How can a binder grip a surface where exposed hydrophobic side chains lie beside a loop rich in aspartate and glycine? The first call for nonpolar cover, while the loop offers mostly negative charge and bare backbone. This is the problem set for a nanobody by the HalOD1 output domain-containing protein from Halomicrobium.

Target sequence: MSFNHGIYVLDGDDGDEWVTPRPVDEVVVDAVAASTDLERGDLDAIDAYADLDEVAAVVADGDRESVTFPVEGHEVTLTREGDVSVA

Starting nanobody: QVQLVESGGGLVQAGGSLRLSCAASGSTFPIWAMGWYRQAPGKQRDFLAVIIRNGYARYADSVKGRFTISRDNAKNTAYLQMNSLKVEDTAVYYCAAILLDEDGPEYWGQGTQVTVSS

Predicted starting complex, target first:
Amino acid sequence: MSFNHGIYVLDGDDGDEWVTPRPVDEVVVDAVAASTDLERGDLDAIDAYADLDEVAAVVADGDRESVTFPVEGHEVTLTREGDVSVA
Amino acid sequence: QVQLVESGGGLVQAGGSLRLSCAASGSTFPIWAMGWYRQAPGKQRDFLAVIIRNGYARYADSVKGRFTISRDNAKNTAYLQMNSLKVEDTAVYYCAAILLDEDGPEYWGQGTQVTVSS
Repeated sequence: MSFNHGIYVLDGDDGDEWVTPRPVDEVVVDAVAASTDLERGDLDAIDAYADLDEVAAVVADGDRESVTFPVEGHEVTLTREGDVSVA
Repeated sequence: QVQLVESGGGLVQAGGSLRLSCAASGSTFPIWAMGWYRQAPGKQRDFLAVIIRNGYARYADSVKGRFTISRDNAKNTAYLQMNSLKVEDTAVYYCAAILLDEDGPEYWGQGTQVTVSS
């Protein structure tokens, strides 16, 4: 069951023929699962890890360039472009 | 319920410029993304550019550097500035919009013809 907070990012790169918005919750979970030994079932919803107002200021409003927050021992950075990096 | 109306199309010589506009009306939700596509006769609809509400824009490789998308959120209007036009840019240009109310429908305009002559 996917949960979203009404905050979306663009999926894909500049060459994509079709553009589909993705819930930011799913993009973060997918990035963490792809970069770590954590699985989707190990993760809570993004509001357990981040201030949703700060997330929205980056990806919805464009007021800030990025936001960084911890997810289960990993540092996650989300940019205005919708890129997610996991450290 | 959302209506998209394109304008600014027409006949232009190769090397010239045109600016397309797309005005959106009737939306009860903020329009999350507005974009442009085109379709030449006998071809599939091609993605050109999209801009989301936060100002981030994306472009197809084929138009990168020549086309610029922008939007005016107060007017619910998107613009496509097309420079260095080529005959192969001849097509019907469509505006599209995406709302945030679900994984939901894209809205499309009826299109505006752009014809580039050599």

Residues are numbered sequentially along each chain, not by an antibody scheme. The structures, and whether each change strengthens or weakens binding, are computed predictions that no measurement has confirmed.

What does L100->H, in the nanobody's CDR3, do to the starting design? The substitution is predicted to be harmless, but brings no gain and is not kept. Histidine rests against target Y8 as leucine does, which suggests that a polar ring can stand in for a hydrocarbon here.

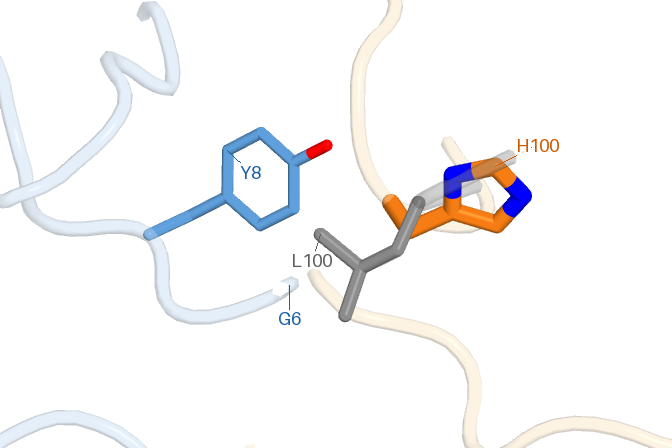
L100->H near target G6 and Y8, with the old side chain gray, the new one orange and the target's residues blue. Each close-up shows one of several predicted models, with close polar atoms joined by dashes; the discussion ignores those that don't recur across predictions.

How about I52->E in CDR2 together with I98->N in CDR3? The pair is predicted to be harmful. The isoleucines touch target L10 and P21 respectively, and the variant has no reliably modelled binding position. Polar groups probably make poor partners for these nonpolar residues, though either substitution could be responsible.

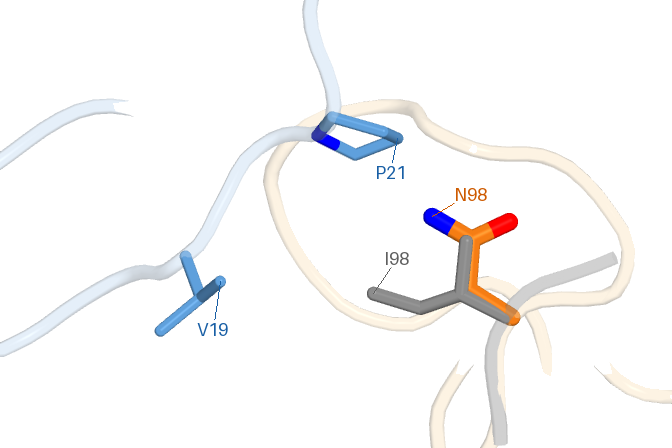
I98->N near target V19 and P21, with the variant laid onto the earlier design's pose.

What if all three CDRs change, through W32->F, R58->K, L100->D and G104->L? Together they are predicted to be harmless, and the starting design stays. F32 keeps the tryptophan's contacts with target Y8, L10 and P21 but misses V9. K58 hydrogen-bonds to the target backbone at D13, where arginine uses D11. D100 lets go of target Y8, while L104 newly reaches both Y8 and P21. Gains and losses may be cancelling.

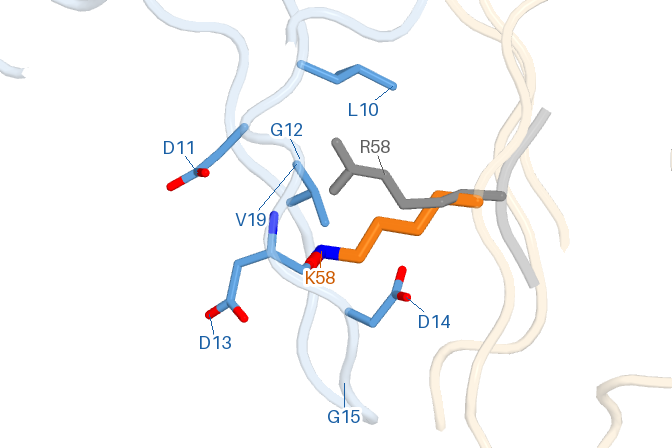
R58->K beside the target stretch from L10 to G15.

How does CDR2 respond to I52->Y, Y56->R, R58->P and Y59->H? This set is predicted to be harmful. It replaces three side chains that lie against target L10, and leaves the binding geometry uncertain. Proline cannot reproduce the arginine's hydrogen bond to target D11 and may distort the backbone, but its effect is not isolated.

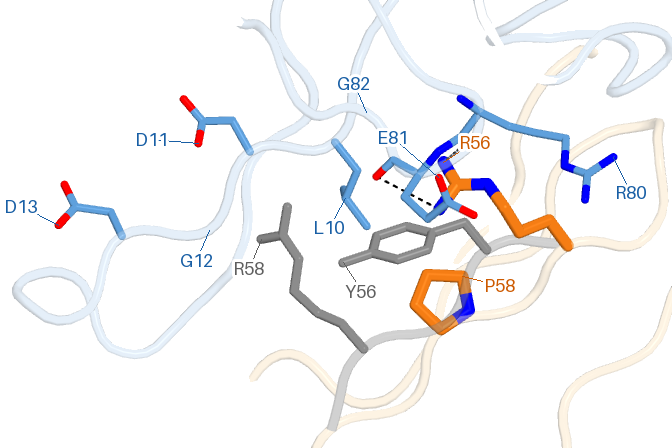
Y56->R and R58->P near target L10, D11, R80 and E81.

What comes of W32->F, I52->L, R58->K and L100->D? The combination is predicted to be harmful, with no dependable model of the complex. It differs from the third trial only in adding I52->L and lacking G104->L. The shape of isoleucine may matter against target L10, or the binder's L104 may have been making up for the other substitutions.

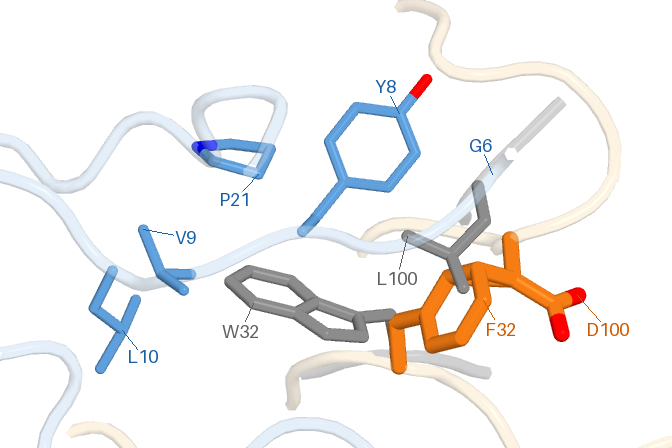
W32->F and L100->D near target Y8, L10 and P21, superimposed on the earlier design's pose.

And I52->M, R53->L, N54->A and Y59->R, all in CDR2? These are predicted to be harmful, and the variant cannot be placed with confidence. In the starting design, N54 hydrogen-bonds to the backbone of target V59 and R80. An alanine side chain cannot do so, which is one plausible cause among the four substitutions.

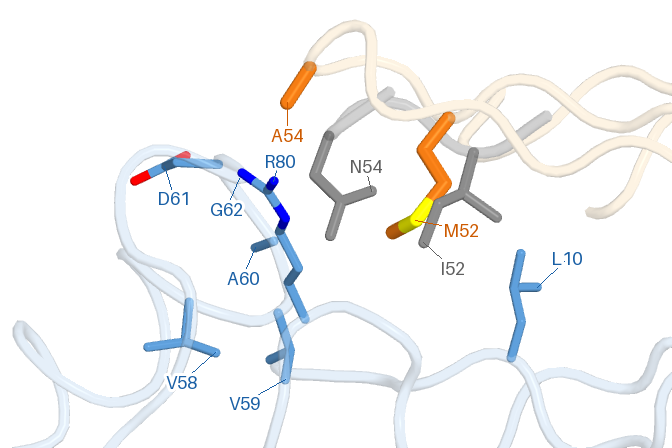
N54->A and I52->M near target L10, V59, A60 and R80.

Does removing a charge from CDR3 with D101->T matter? It is predicted to be harmless, and is not adopted. Neither side chain holds a lasting contact with the target, so the position appears to contribute little directly.

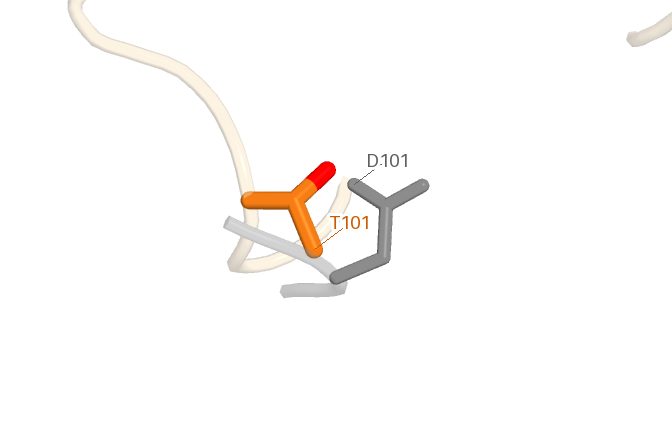
D101->T, with the old binder laid onto the new pose and no target residue close enough to draw.

What happens with Y56->N in CDR2 and G104->L in CDR3? The pair is predicted to be helpful, and becomes the best design so far. Position 56 trades packing against target L10 and E81 for a hydrogen bond to the E81 backbone. Leucine supplies a nonpolar side chain where glycine has none, covering target Y8 and P21. Both changes make chemical sense, and the trial cannot divide the credit.

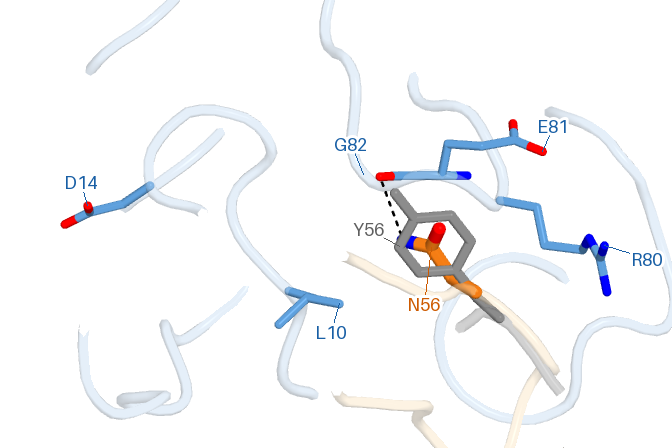
Y56->N near target L10, R80 and E81.

Building on that design, how do V50->A in CDR2 and L104->W in CDR3 fare? They are predicted to be harmful and are dropped. Position 50 leaves target V19 and touches W18 instead. Tryptophan still covers target Y8 and P21, but the binder's I98 loses its own contact with that proline. Less cover on V19, or crowding by the large ring, could explain the result.

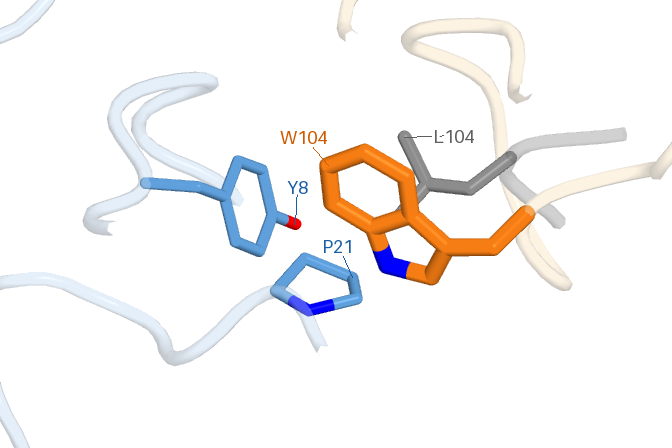
L104->W beside target Y8 and P21.

What is the effect of G35->M in CDR1? The substitution is predicted to be helpful and joins the best design so far. Glycine makes no stable contact, whereas methionine reaches target V19, as the binder's F47 now does too. Better burial of this valine seems to outweigh lost framework contacts with target W18 and D16. The binder's D61 also no longer sits near target D16, which may ease repulsion.

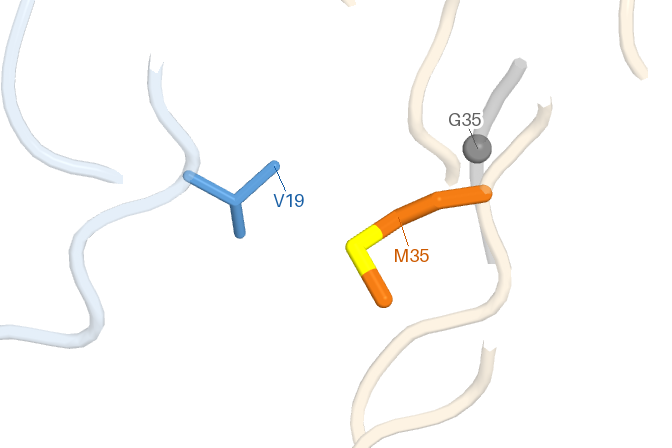
G35->M beside target V19.

What about shortening a CDR3 side chain with L100->A? This is predicted to be very harmful. Alanine loses leucine's contact with target Y8, and farther away the binder's W32 loses target V19 and its R58 loses the bond to target D11. Histidine, which keeps the Y8 contact, is tolerated, so reach may matter more than hydrophobicity. In the third trial, the arrival of L104 may have masked a similar cost from aspartate.

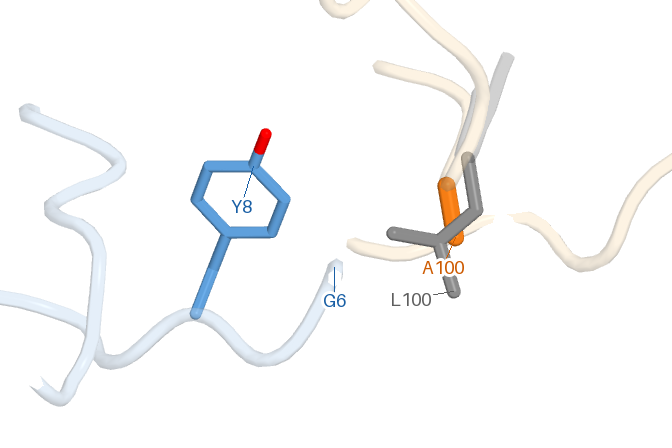
L100->A near target G6 and Y8.

How does N54->L, a CDR2 swap between residues of similar size, turn out? It is predicted to be very harmful, leaving no trustworthy binding arrangement. In the best design so far, the asparagine hydrogen-bonds to the backbone of target V58, V59 and R80. Leucine has no amide and would presumably leave those polar groups without a partner.

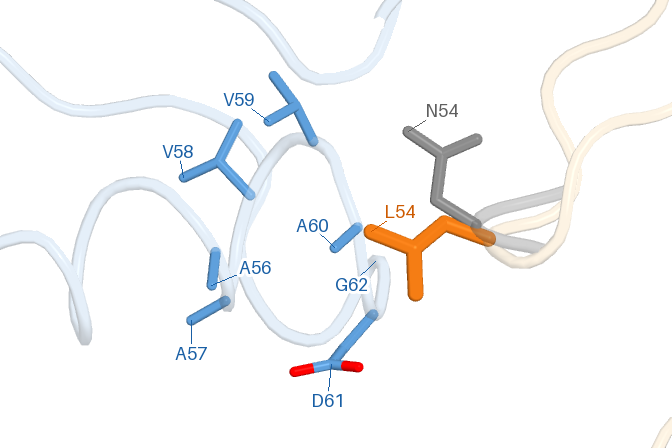
N54->L near target V58, V59, A60 and D61, overlaid on the earlier design's pose.

What follows from R53->S and N56->R in CDR2, with L100->N and D101->T in CDR3? The set is predicted to be helpful, and all four enter the best design so far. S53 exchanges a salt bridge with target D61 for a hydrogen bond to the backbone of target A60. R56 forms a salt bridge with target E81, and both lies against and bonds to the backbone of L10 and E81, where asparagine only touches E81.

N100 keeps target Y8 and adds a bond to the backbone of G6, while T101 stays out of contact. The binder's R58 also gains a hold on target D16. Backbone recognition is a common thread, but this trial alone credits no single substitution.

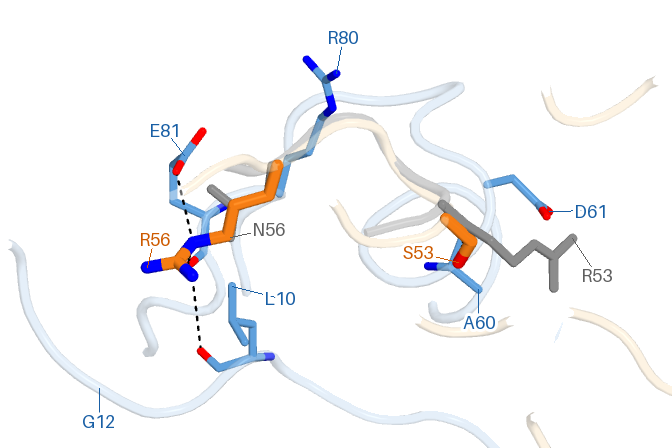
N56->R and R53->S near target L10, A60, D61 and E81.

What if M35->G, S53->R and R56->Y restore three starting residues, alongside N100->S? The result is predicted to be very harmful. Binder positions 35 and 47 both lose target V19. Y56 touches target L10 and E81 without arginine's polar bonds, R53 returns to target D61, and S100 only grazes target G6. Several parts of the interface change together, so the blame cannot be assigned here.

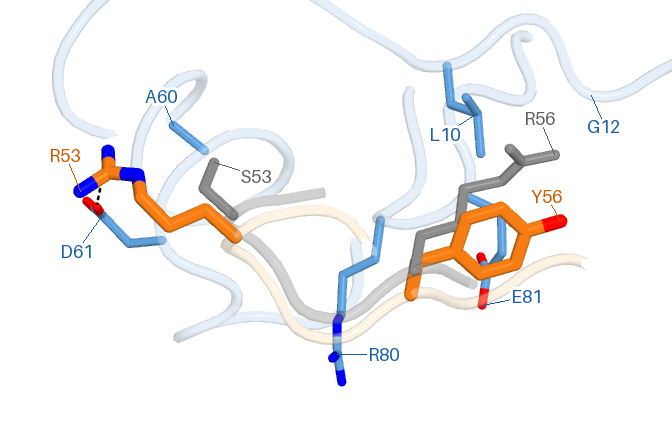
R56->Y and S53->R near target L10, A60, D61 and E81.

How does the design take R58->I in CDR2? This single substitution is predicted to be very harmful. Arginine lies along the target's acidic loop, bonding to the backbone of D11, D16 and W18. Isoleucine touches target L10, G12 and D13 but makes none of those bonds. Since lysine passes in an earlier combination, the loop appears to favor a long, positive hydrogen-bond donor.

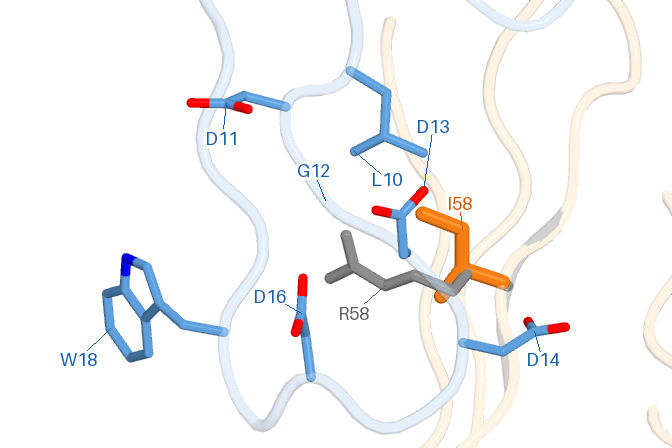
R58->I near target L10, D11, D14, D16 and W18.

What does S53->R do on its own? It is predicted to be very harmful. Arginine regains the salt bridge with target D61 at the price of serine's bond to the A60 backbone, and no other contact changes. An exposed salt bridge may be worth less than a short backbone bond, because water competes for the charges and a long side chain must be held still. This isolated result supports a real contribution from the binder's S53.

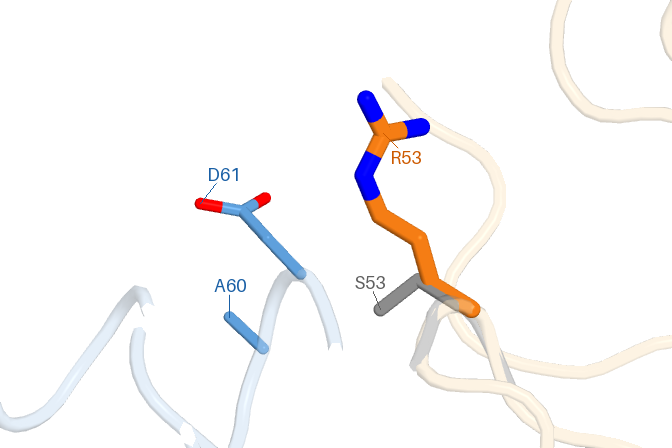
S53->R beside target A60 and D61.

And N54->E, next door in CDR2? It is predicted to be very harmful, and no convincing complex emerges. Glutamate is longer than asparagine, cannot donate hydrogen bonds to target V58, V59 and R80, and would bring negative charge near target D61. With leucine also disfavored, the missing amide is the likeliest shared cause.

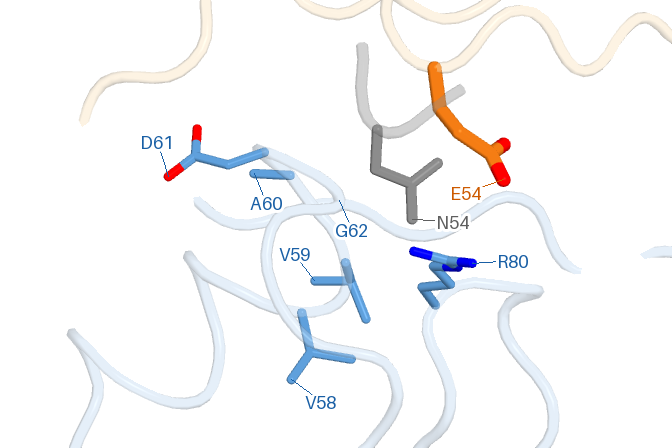
N54->E near target V58, V59, D61 and R80.

What do W32->I in CDR1 and N54->Q, R56->L and R58->E in CDR2 add up to? They are predicted to be very harmful, and where the variant would sit is unclear. The design gives up a broad ring that spans target Y8, L10, V19 and P21, plus two arginines facing acidic residues. Glutamine keeps an amide on a longer arm, but cannot be judged separately.

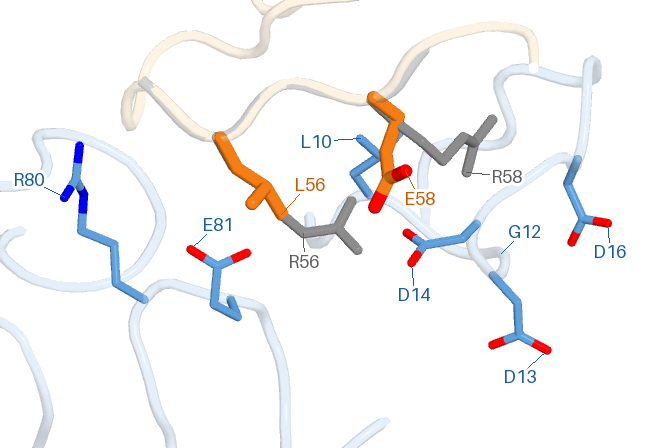
R58->E and R56->L near target L10, D14, D16 and E81, laid onto the earlier design's pose.

How about V50->I, S53->G and Y59->P in CDR2, with L104->F in CDR3? This combination is predicted to be very harmful. Glycine removes serine's bond to target A60, larger side chains must fit against target V19, Y8 and P21, and proline may strain the binder's backbone. Without a reliable model of the complex, these remain guesses.

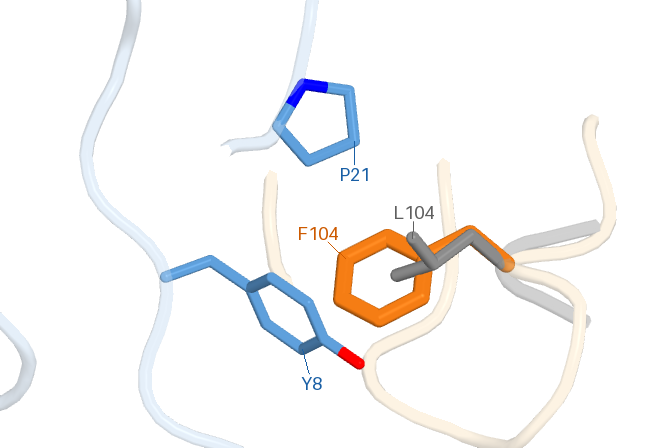
L104->F near target Y8 and P21, superimposed on the earlier design's pose.

The best design overall comes from the thirteenth trial. It carries G35->M, R53->S, Y56->R, L100->N, D101->T and G104->L, has a confidently modelled interface, and is predicted to bind far better than the start.

Final nanobody: QVQLVESGGGLVQAGGSLRLSCAASGSTFPIWAMMWYRQAPGKQRDFLAVIISNGRARYADSVKGRFTISRDNAKNTAYLQMNSLKVEDTAVYYCAAILNTEDLPEYWGQGTQVTVSS

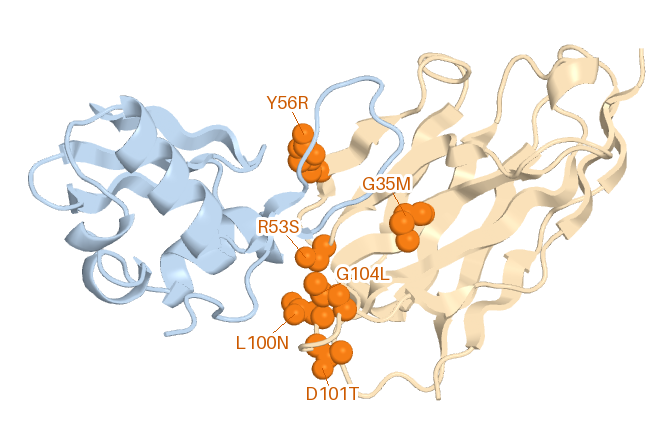
The whole final complex, with the target pale blue, the binder pale orange and side chains that differ from the start as orange spheres.

So what does this target want from a binder? The predictions favor well-fitted nonpolar cover over target Y8, L10, V19 and P21. The binder's W32 spans all four, I52 meets L10, M35 joins F47 and V50 around V19, and L104 covers Y8 and P21. Binder position 100 seems to need enough reach to touch target Y8, and can be polar.

Around that patch, the predictions favor side chains that hydrogen-bond to the target's backbone: a small serine at binder position 53, asparagine at 54, and arginines at 56 and 58, facing target E81 and the acidic loop respectively. They argue against alanine at 100, leucine or glutamate at 54, and isoleucine at 58. Every variant that replaces the binder's I52 also fares worse, though always alongside other substitutions. They also warn against adding positive charge simply because the target is acidic: at binder position 53, a serine bonded to the backbone is predicted to serve much better than an arginine in a salt bridge.